# Refining an antibody Fv against a DUF721 protein

The target is a DUF721 domain-containing protein from Bacteria candidate phyla, or possibly one domain of it.

Target sequence: MTTSLADLLKNRAPAEPPEIAVIKEFVRTHYDAPCRVTVQTRLIVIQVSSAALAGSLRMRLHELQQQIGSERRLAIRIS

Starting Fv, numbered sequentially along each chain: VH: QVQLQQSGPGLVKPSGTLSLTCAVSGASIISGSGWSWVRQSPGRGLEWIGGIYLGGRTYYSPSLKSRVTMSVDQPKNQFSLHLTSVTAADTAVYYCARLILQISYWGQGTLVTVSS VL: DIQLTQSPSSLSVSVGDRVTITCRASQAIGLFLAWYQQKPGKAPKLLLYAASYLQSGVPSRFSGSGSGTDFTLTISSLQPEDFATYYCQHSSLPTFFGGGTKVEIK

Computed backbone of the complex, before any changes:
Amino acid sequence: MTTSLADLLKNRAPAEPPEIAVIKEFVRTHYDAPCRVTVQTRLIVIQVSSAALAGSLRMRLHELQQQIGSERRLAIRIS
Amino acid sequence: QVQLQQSGPGLVKPSGTLSLTCAVSGASIISGSGWSWVRQSPGRGLEWIGGIYLGGRTYYSPSLKSRVTMSVDQPKNQFSLHLTSVTAADTAVYYCARLILQISYWGQGTLVTVSS
Amino acid sequence: DIQLTQSPSSLSVSVGDRVTITCRASQAIGLFLAWYQQKPGKAPKLLLYAASYLQSGVPSRFSGSGSGTDFTLTISSLQPEDFATYYCQHSSLPTFFGGGTKVEIK
């Protein structure tokens, strides 16, 4: 029943940025799929594992962009 | 220090048009998103009317979309609400606001009464 | 159209009580849910956004949870200044507010 140093540091880590959290949950909710989200200077990059998911997400990207309202543009990458 | 200052008449005749303007200081309307109108009446609580979003796109409440328009006066950095064919049910306090994710700025509110 | 149903519509509570307010969306909305506090004669004040993110300057006794359709606002120990009406808001397009929950002194 000992808490490791790693567990203590994990419990004190900064919360995930809200833009990242809402994007991940949007993709999970509509496509039942994971994604990786990276914030860059002028972009928010959404990395997905398939071209089919990328195509589907691109159809709704303006909706997601509008809901977040970030000055950073959303971009999709396949990885 | 974003500030939203409302203007417009507080009394509108039935079947007329409700028109309100929101002057924005401390931020540019065209570079942002979530520039909204919200109203509140005793029987209906808070009701989002519509808003101006990225690229100047407008979205309206489904229940009001046939009677509402919004516009931006870019030189004056103002956005406006027009609601046509008003009835007593449109009597409410009207707020302009900027509402997007963590951003929440509100105007002072304007009581608009629809009465003969 | 998305409907937000808040429960309860009102609460009678005492200072120090734990308060729980729920908001249910008629379809999944991910994390696009905000909580507002409103006092008479004032504009609403944002408490939480993205379901669980605390707005700057909001006391830590306020917390939020949920994703999808079921969301909860919790006040861990009610203070005198917390008597107000609370609204949930789905920040999708179009946007919707819940019907409100009035929290009043017992």
């Amino acid at each position: 029943m000992t808490t490791s140093l790693a567990d203590l540091l994990k419990n004190r880590a900064p919360a995930e940025p809200p833009e990242i959290a809402v994007i991940k949950e949007f993709v999970r909710t509509h496509y039942d799929a994971p994604c990786r989200v990276t914030v860059q200077t002028r972009l928010i990059v959404i990395q997905v594992s398939s071209a089919a998911l990328a195509g589907s997400l691109r159809m709704r990207l303006h909706e997601l962009q509008q809901q977040i309202g970030s000055e950073r543009r959303l971009a999709i990458r396949i990885s | 220090q974003v500030q939203l200052q409302q203007s417009g008449p507080g009394l509108v005749k039935p079947s007329g048009t409700l028109s309100l303007t929101c002057a924005v200081s401390g931020a540019s309307i065209i570079s942002g998103s979530g520039w909204s109108w919200v109203r509140q009446s005793p029987g209906r609580g808070l009701e989002w009317i519509g808003g101006i979003y990225l690229g100047g796109r407008t979205y309206y409440s489904p229940s009001l979309k046939s009677r509402v328009t919004m516009s931006v006066d870019q030189p004056k950095n103002q956005f406006s609400l027009h609601l046509t064919s008003v009835t007593a049910a449109d009597t409410a306090v009207y707020y302009c606001a900027r509402l997007i994710l963590q951003i929440s700025y509100w105007g002072q509110g304007t009581l608009v009464t629809v009465s003969s | 159209d998305i409907q937000l149903t808040q429960s309860p519509s009102s609460l009678s509570v005492s200072v120090g009580d734990r308060v729980t307010i729920t908001c249910r969306a008629s379809q999944a909305i991910g994390l696009f849910l905000a909580w507002y506090q409103q006092k008479p004669g004032k504009a609403p004040k944002l408490l939480l956004y993205a379901a669980s993110y605390l707005q700057s300057g909001v006391p830590s006794r306020f917390s939020g949870s949920g994703s999808g359709t079921d969301f909860t606002l919790t006040i861990s120990s009610l203070q005198p200044e917390d008597f107000a009406t609370y609204y949930c808001q789905h920040s999708s397009l179009p946007t919707f507010f819940g019907g409100g929950t009035k929290v009043e002194i017992k």

All structures and binding effects here are computed, not measured, and may be mistaken.

## 1. VH S31 and VL S92

Versus the starting design, S to R at VH position 31 with S to R at VL position 92 is predicted to bind far worse. VH S31 only grazes target E71, while VL S92 hydrogen-bonds to target Q67. The candidate has no reliable pose, so crowding by either long arginine is only a guess.

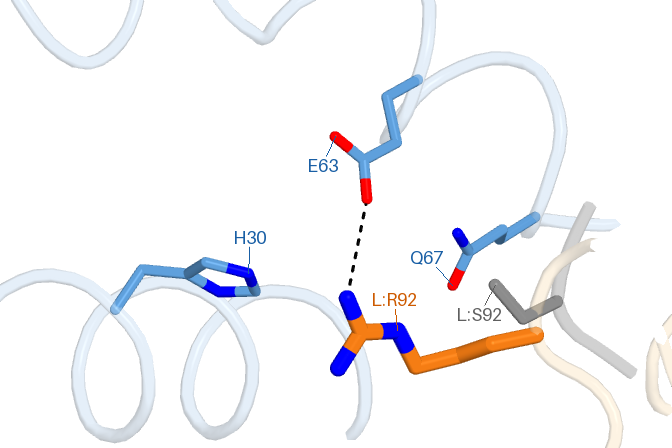
S to R at VL position 92 near target H30, E63 and Q67, with the old side chain gray, the new one orange and target residues blue. Each close-up shows one of several predicted models, with close polar atoms joined by dashes; the text counts only contacts that most of the models share.

## 2. VL Y53

One would expect Y to K at VL position 53 to bind much more weakly than the starting design. This CDR-L2 tyrosine hydrogen-bonds to the backbone of target E16 and rests against P18 and A21. Lysine yields no dependable model, plausibly because a flexible, charged chain cannot replace a flat ring against proline.

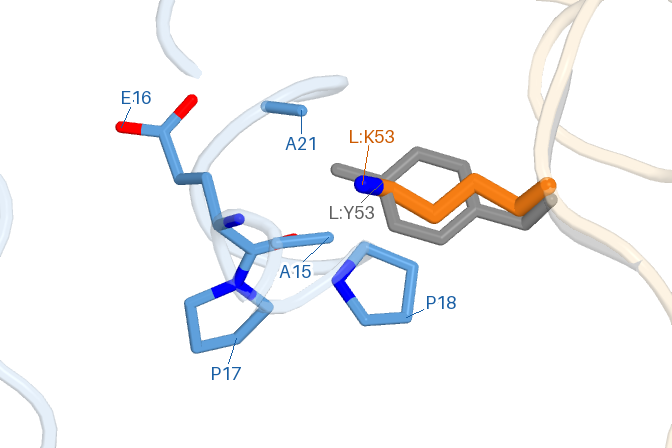
Y to K at VL position 53, overlaid on the earlier pose near target E16, P17, P18 and A21.

## 3. VH Y53 and VL S91

The pairing of Y to F at VH position 53 and S to R at VL position 91 falls far behind the starting design in predicted binding. The original residues brush target Q66 and Q67, respectively. Adding arginine's bulk is a bigger change than removing a hydroxyl, but with no trustworthy pose, neither can be singled out.

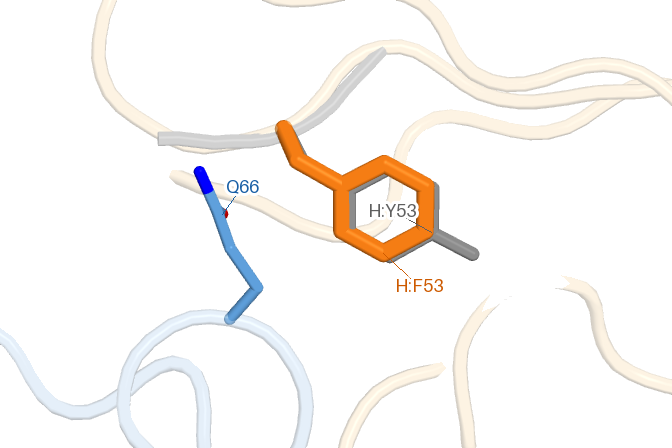
Y to F at VH position 53, overlaid on the earlier pose near target Q66.

## 4. VH I100 and VH S104

With I to V at VH position 100 and S to G at VH position 104, the modelled binder grips the target better. I100 touches target I68 and G69, whereas the smaller valine touches only G69. Position 104 makes no lasting contact either way.

Elsewhere, VH S33 gains a hydrogen bond to target Q66, VH Y53 settles against that same glutamine, and VH L101 reaches target P18. Trimming CDR-H3 may let the loops seat more closely. Both replacements carry forward in the best design so far.

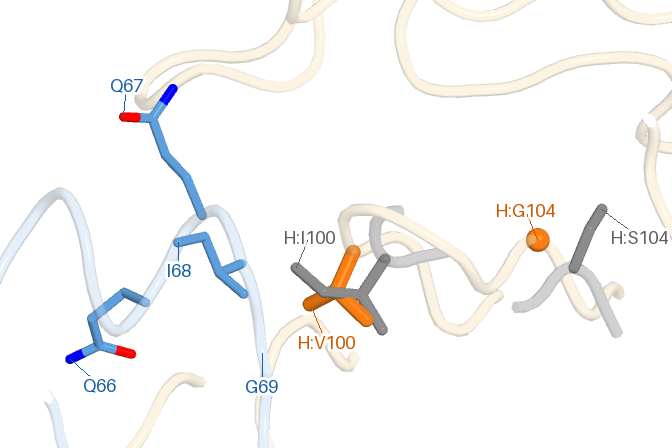
I to V at VH position 100 and S to G at VH position 104, with target Q66, Q67, I68 and G69.

## 5. VH G32

G to E at VH position 32 has essentially no predicted effect on binding. The glycine makes no steady contact, and the glutamate puts a negative charge near target E71. Any repulsion seems mild or offset, and the replacement is not kept.

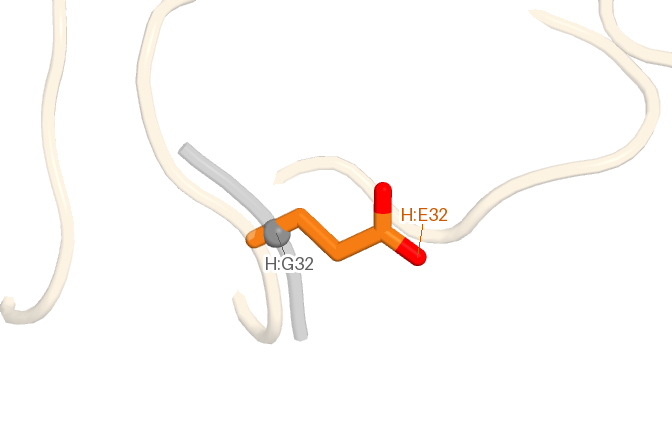
G to E at VH position 32, with no target residue close enough to draw.

## 6. VH R98 and VL Y53

Against the best design so far, R to S at VH position 98 with Y to M at VL position 53 is computed to bind far worse. VH R98 hardly meets target G69, but VL Y53 lies along target E16, P17, P18 and A21 and keeps its backbone hydrogen bond. No reliable pose emerges. Losing the ring and hydroxyl would fit candidate 2, although the VH replacement could also contribute.

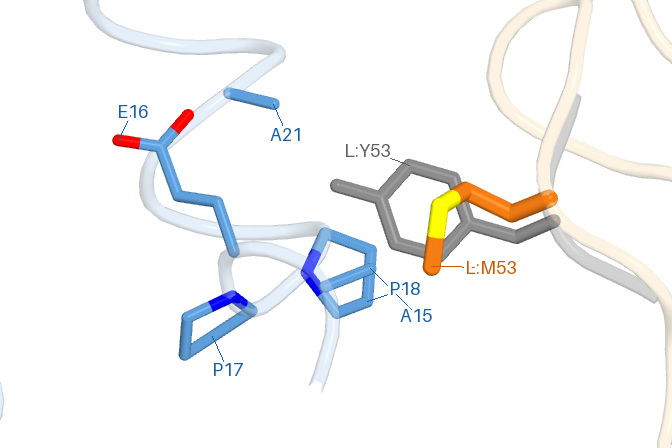
Y to M at VL position 53, overlaid on the earlier pose near target E16, P17, P18 and A21.

## 7. VL S91

The variant with S to T at VL position 91 is expected to bind much more weakly than the best design so far. Threonine keeps serine's backbone hydrogen bond to target Q67 and adds another bond to that residue. However, VH S33 loses its bond to target Q66, VH L101 loses its backbone bond to Q67, and VL F32 leaves target L64. The extra methyl group may nudge a tightly fitted interface out of alignment.

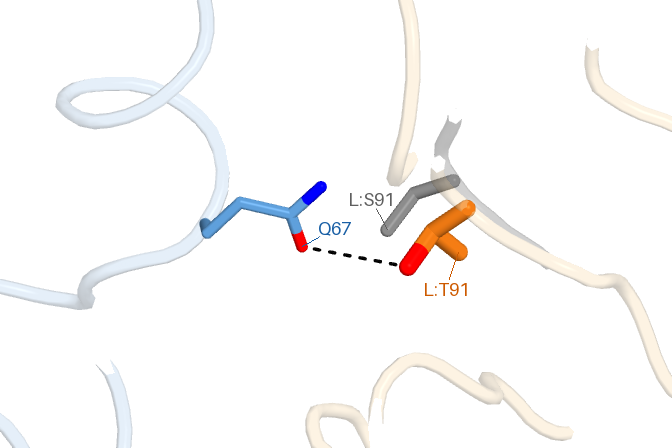
S to T at VL position 91 beside target Q67, with the old binder overlaid on the new pose.

## 8. VL F32

G in place of F at VL position 32 underperforms the best design so far in the predictions. The CDR-L1 phenylalanine nestles among target V22, F26, L64, Q67 and I68, a mostly hydrophobic patch spanning two helices. Glycine only skims Q67, and VL S91 loses its backbone bond there too. Leaving this patch uncovered is the likely cost.

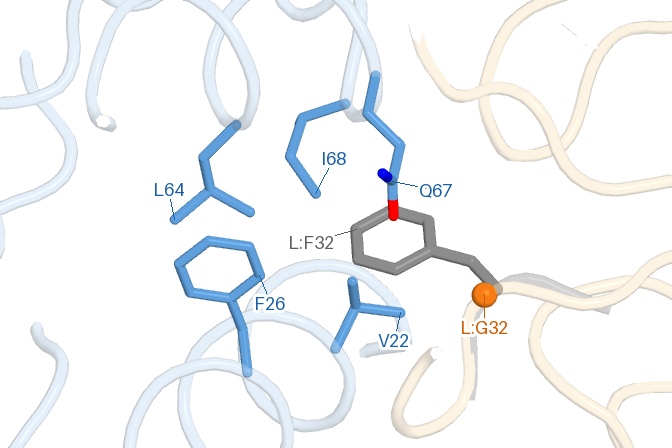
F to G at VL position 32, facing target V22, F26, L64, Q67 and I68.

## 9. VL L93

With L to Y at VL position 93, the predicted grip is far worse than that of the best design so far. The CDR-L3 leucine leans on target Q66, and tyrosine touches both Q66 and E63. These contacts do not explain the drop.

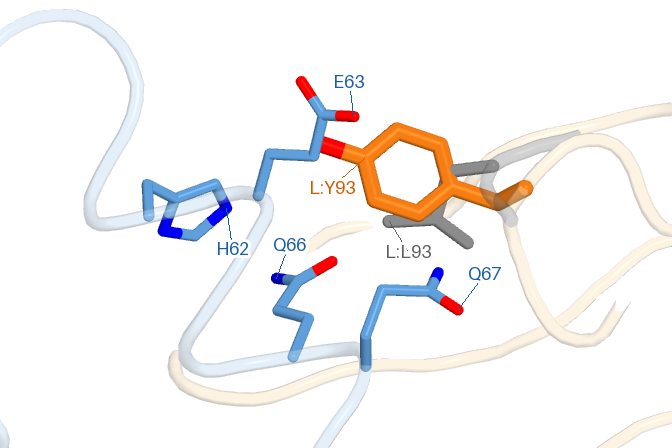
L to Y at VL position 93 near target H62, E63, Q66 and Q67.

## 10. VH G32 and VH S33

G to E at VH position 32 together with S to G at VH position 33 is favorable for predicted binding. E32 again sits near the like-charged target E71, and G33 gives up serine's hydrogen bond to target Q66, so the contacts offer no explanation.

Because E32 alone was neutral, the gain probably comes from G33 or from the combination, perhaps by letting CDR-H1 adopt a more comfortable shape. Both replacements join the best design so far.

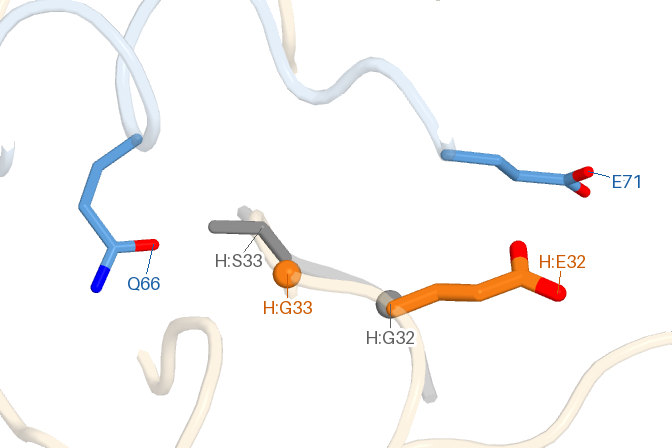
G to E at VH position 32 and S to G at VH position 33, with target Q66 and E71.

## 11. VH Q102 and VL G30

Compared with the best design so far, Q to H at VH position 102 with G to N at VL position 30 is predicted to bind far worse. VH Q102 touches target P18 and hydrogen-bonds to E19, while VL G30 just grazes target E25 and T29. The model cannot place this candidate with confidence. Histidine might miss E19, or asparagine might lack room.

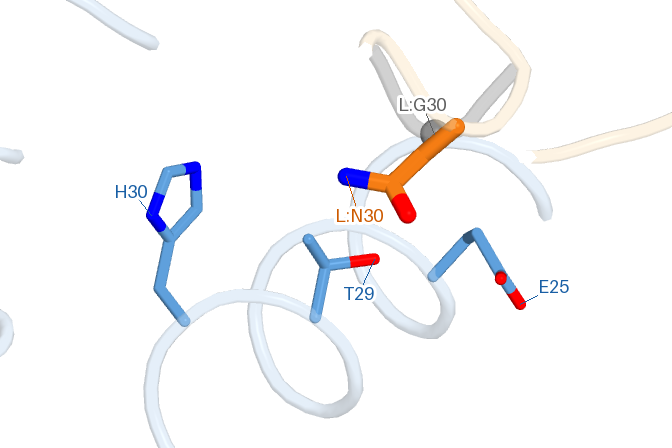
G to N at VL position 30, overlaid on the earlier pose near target E25, T29 and H30.

## 12. VH R57 and VH R98

One would expect R to K at VH position 57 plus R to T at VH position 98 to weaken binding greatly. R57 lies against target H62 and hydrogen-bonds to it, while R98 is at the fringe by target G69. Lysine keeps the charge but lacks arginine's flat, bond-donating tip. With no credible pose, either replacement could be responsible.

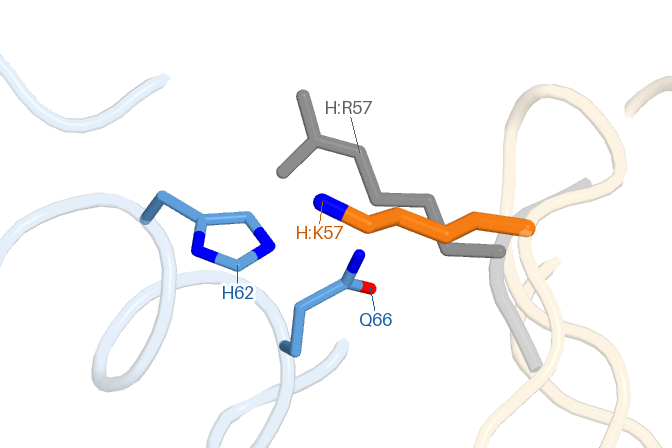
R to K at VH position 57, overlaid on the earlier pose near target H62 and Q66.

## 13. VH Y53 and VL F32

The combination of Y to I at VH position 53 and F to M at VL position 32 trails the best design so far by a wide predicted margin. It removes one ring from target Q66 and another from the patch around target V22, L64 and I68. The pose is unresolved, so it remains unclear whether methionine alone could fill that patch.

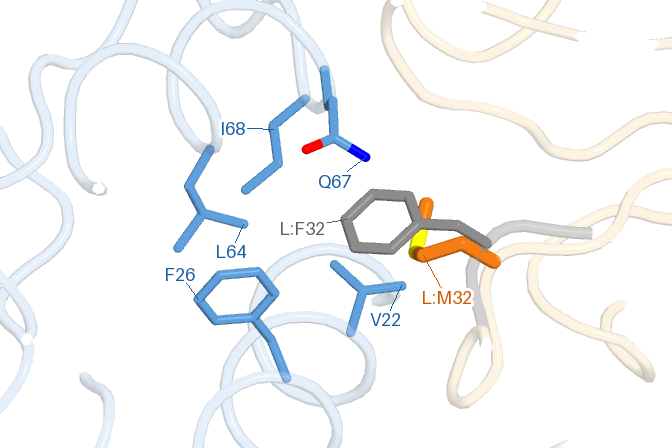
F to M at VL position 32, overlaid on the earlier pose near target V22, F26, L64, Q67 and I68.

## 14. VH L54 and VL L31

With L to N at VH position 54 and L to F at VL position 31, the modelled grip is far worse. VH L54 makes a backbone hydrogen bond to target Q66, and VL L31 rests on target A21, V22 and E25.

The candidate docks differently: VH N54 touches target H30 and bonds to Y31 and R60, while VL F31 meets target P18. The shift suggests that at least one leucine helps hold the original orientation.

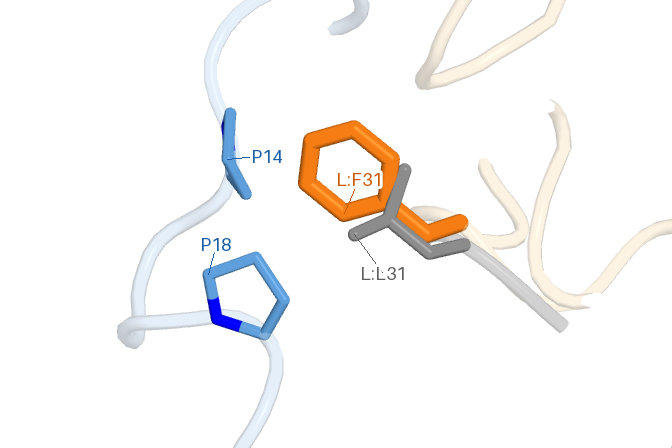
L to F at VL position 31 near target P14 and P18, with the old binder overlaid on the new pose.

## 15. VH Q102

Q to R at VH position 102 is favorable for computed binding. Arginine keeps glutamine's contact with target P18 and turns the hydrogen bond to E19 into a salt bridge. Adding a complementary charge without losing packing probably explains the gain, and this becomes the best design so far.

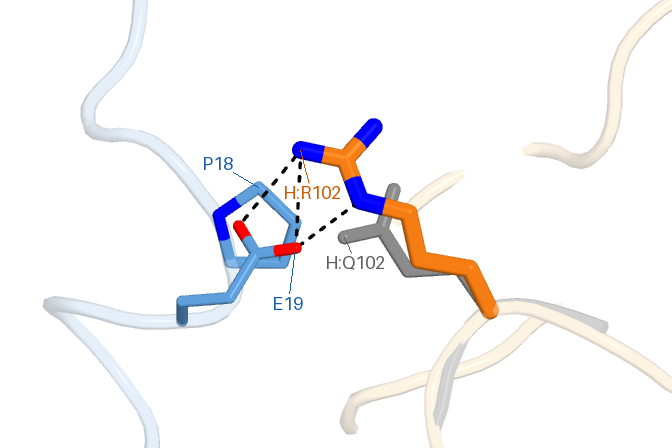
Q to R at VH position 102 beside target P18 and E19.

## 16. VH Y53 and VH L101

Versus the best design so far, Y to F at VH position 53 with L to I at VH position 101 is predicted to bind far worse. VH Y53 rests on target Q66. VH L101 touches target P18, E19, V22 and I68, and its backbone bonds to the backbones of Q67 and I68.

No convincing pose results. Isoleucine branches closer to the backbone and could disturb those bonds, but F53 also appeared in candidate 3 and may share the blame.

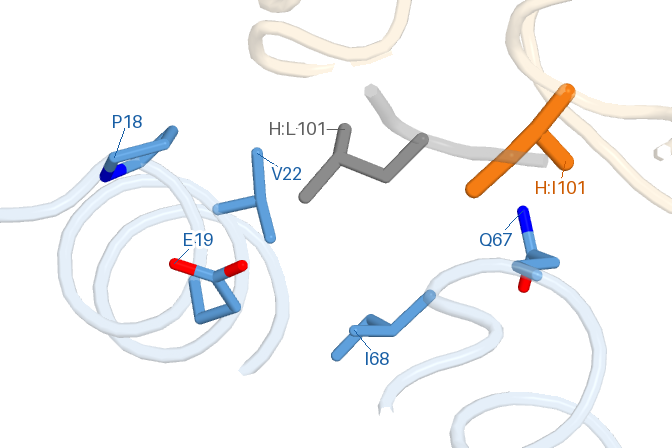
L to I at VH position 101, overlaid on the earlier pose near target P18, E19, V22, Q67 and I68.

## What this target wants

Candidate 15 is the best overall, with a confidently modelled interface and far better predicted binding than the start. It carries E32, G33, V100, G104 and R102 in VH, with VL unchanged.

Final sequence: VH: QVQLQQSGPGLVKPSGTLSLTCAVSGASIISEGGWSWVRQSPGRGLEWIGGIYLGGRTYYSPSLKSRVTMSVDQPKNQFSLHLTSVTAADTAVYYCARLVLRIGYWGQGTLVTVSS VL: DIQLTQSPSSLSVSVGDRVTITCRASQAIGLFLAWYQQKPGKAPKLLLYAASYLQSGVPSRFSGSGSGTDFTLTISSLQPEDFATYYCQHSSLPTFFGGGTKVEIK

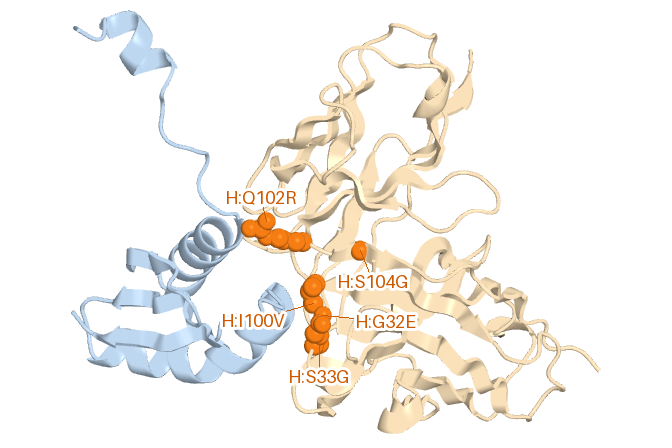
The final complex, with the target pale blue, the binder pale orange and side chains that differ from the start as orange spheres.

The predictions favor a hydrophobic center, with aromatic VL F32 and leucines at VH 101 and VL 31 gathered around target V22. They favor tyrosine at VL 53 along target E16 to P18, supported by VL Y49, and positively charged VH R102 opposite target E19.

Along the other helix, the favored design holds target H62 with VH R57 and Y59, Q66 with VH Y53, VH L54 and VL L93, and Q67 with backbone bonds from VH L101 and VL S91. Small residues at VH 33, 100 and 104 are also favored, though none was tested alone.

The predictions argue against removing the rings at VL 32 and 53 or enlarging VL 91 and 93. An extra contact is no guarantee of improvement here, especially when it comes at the expense of neighboring ones.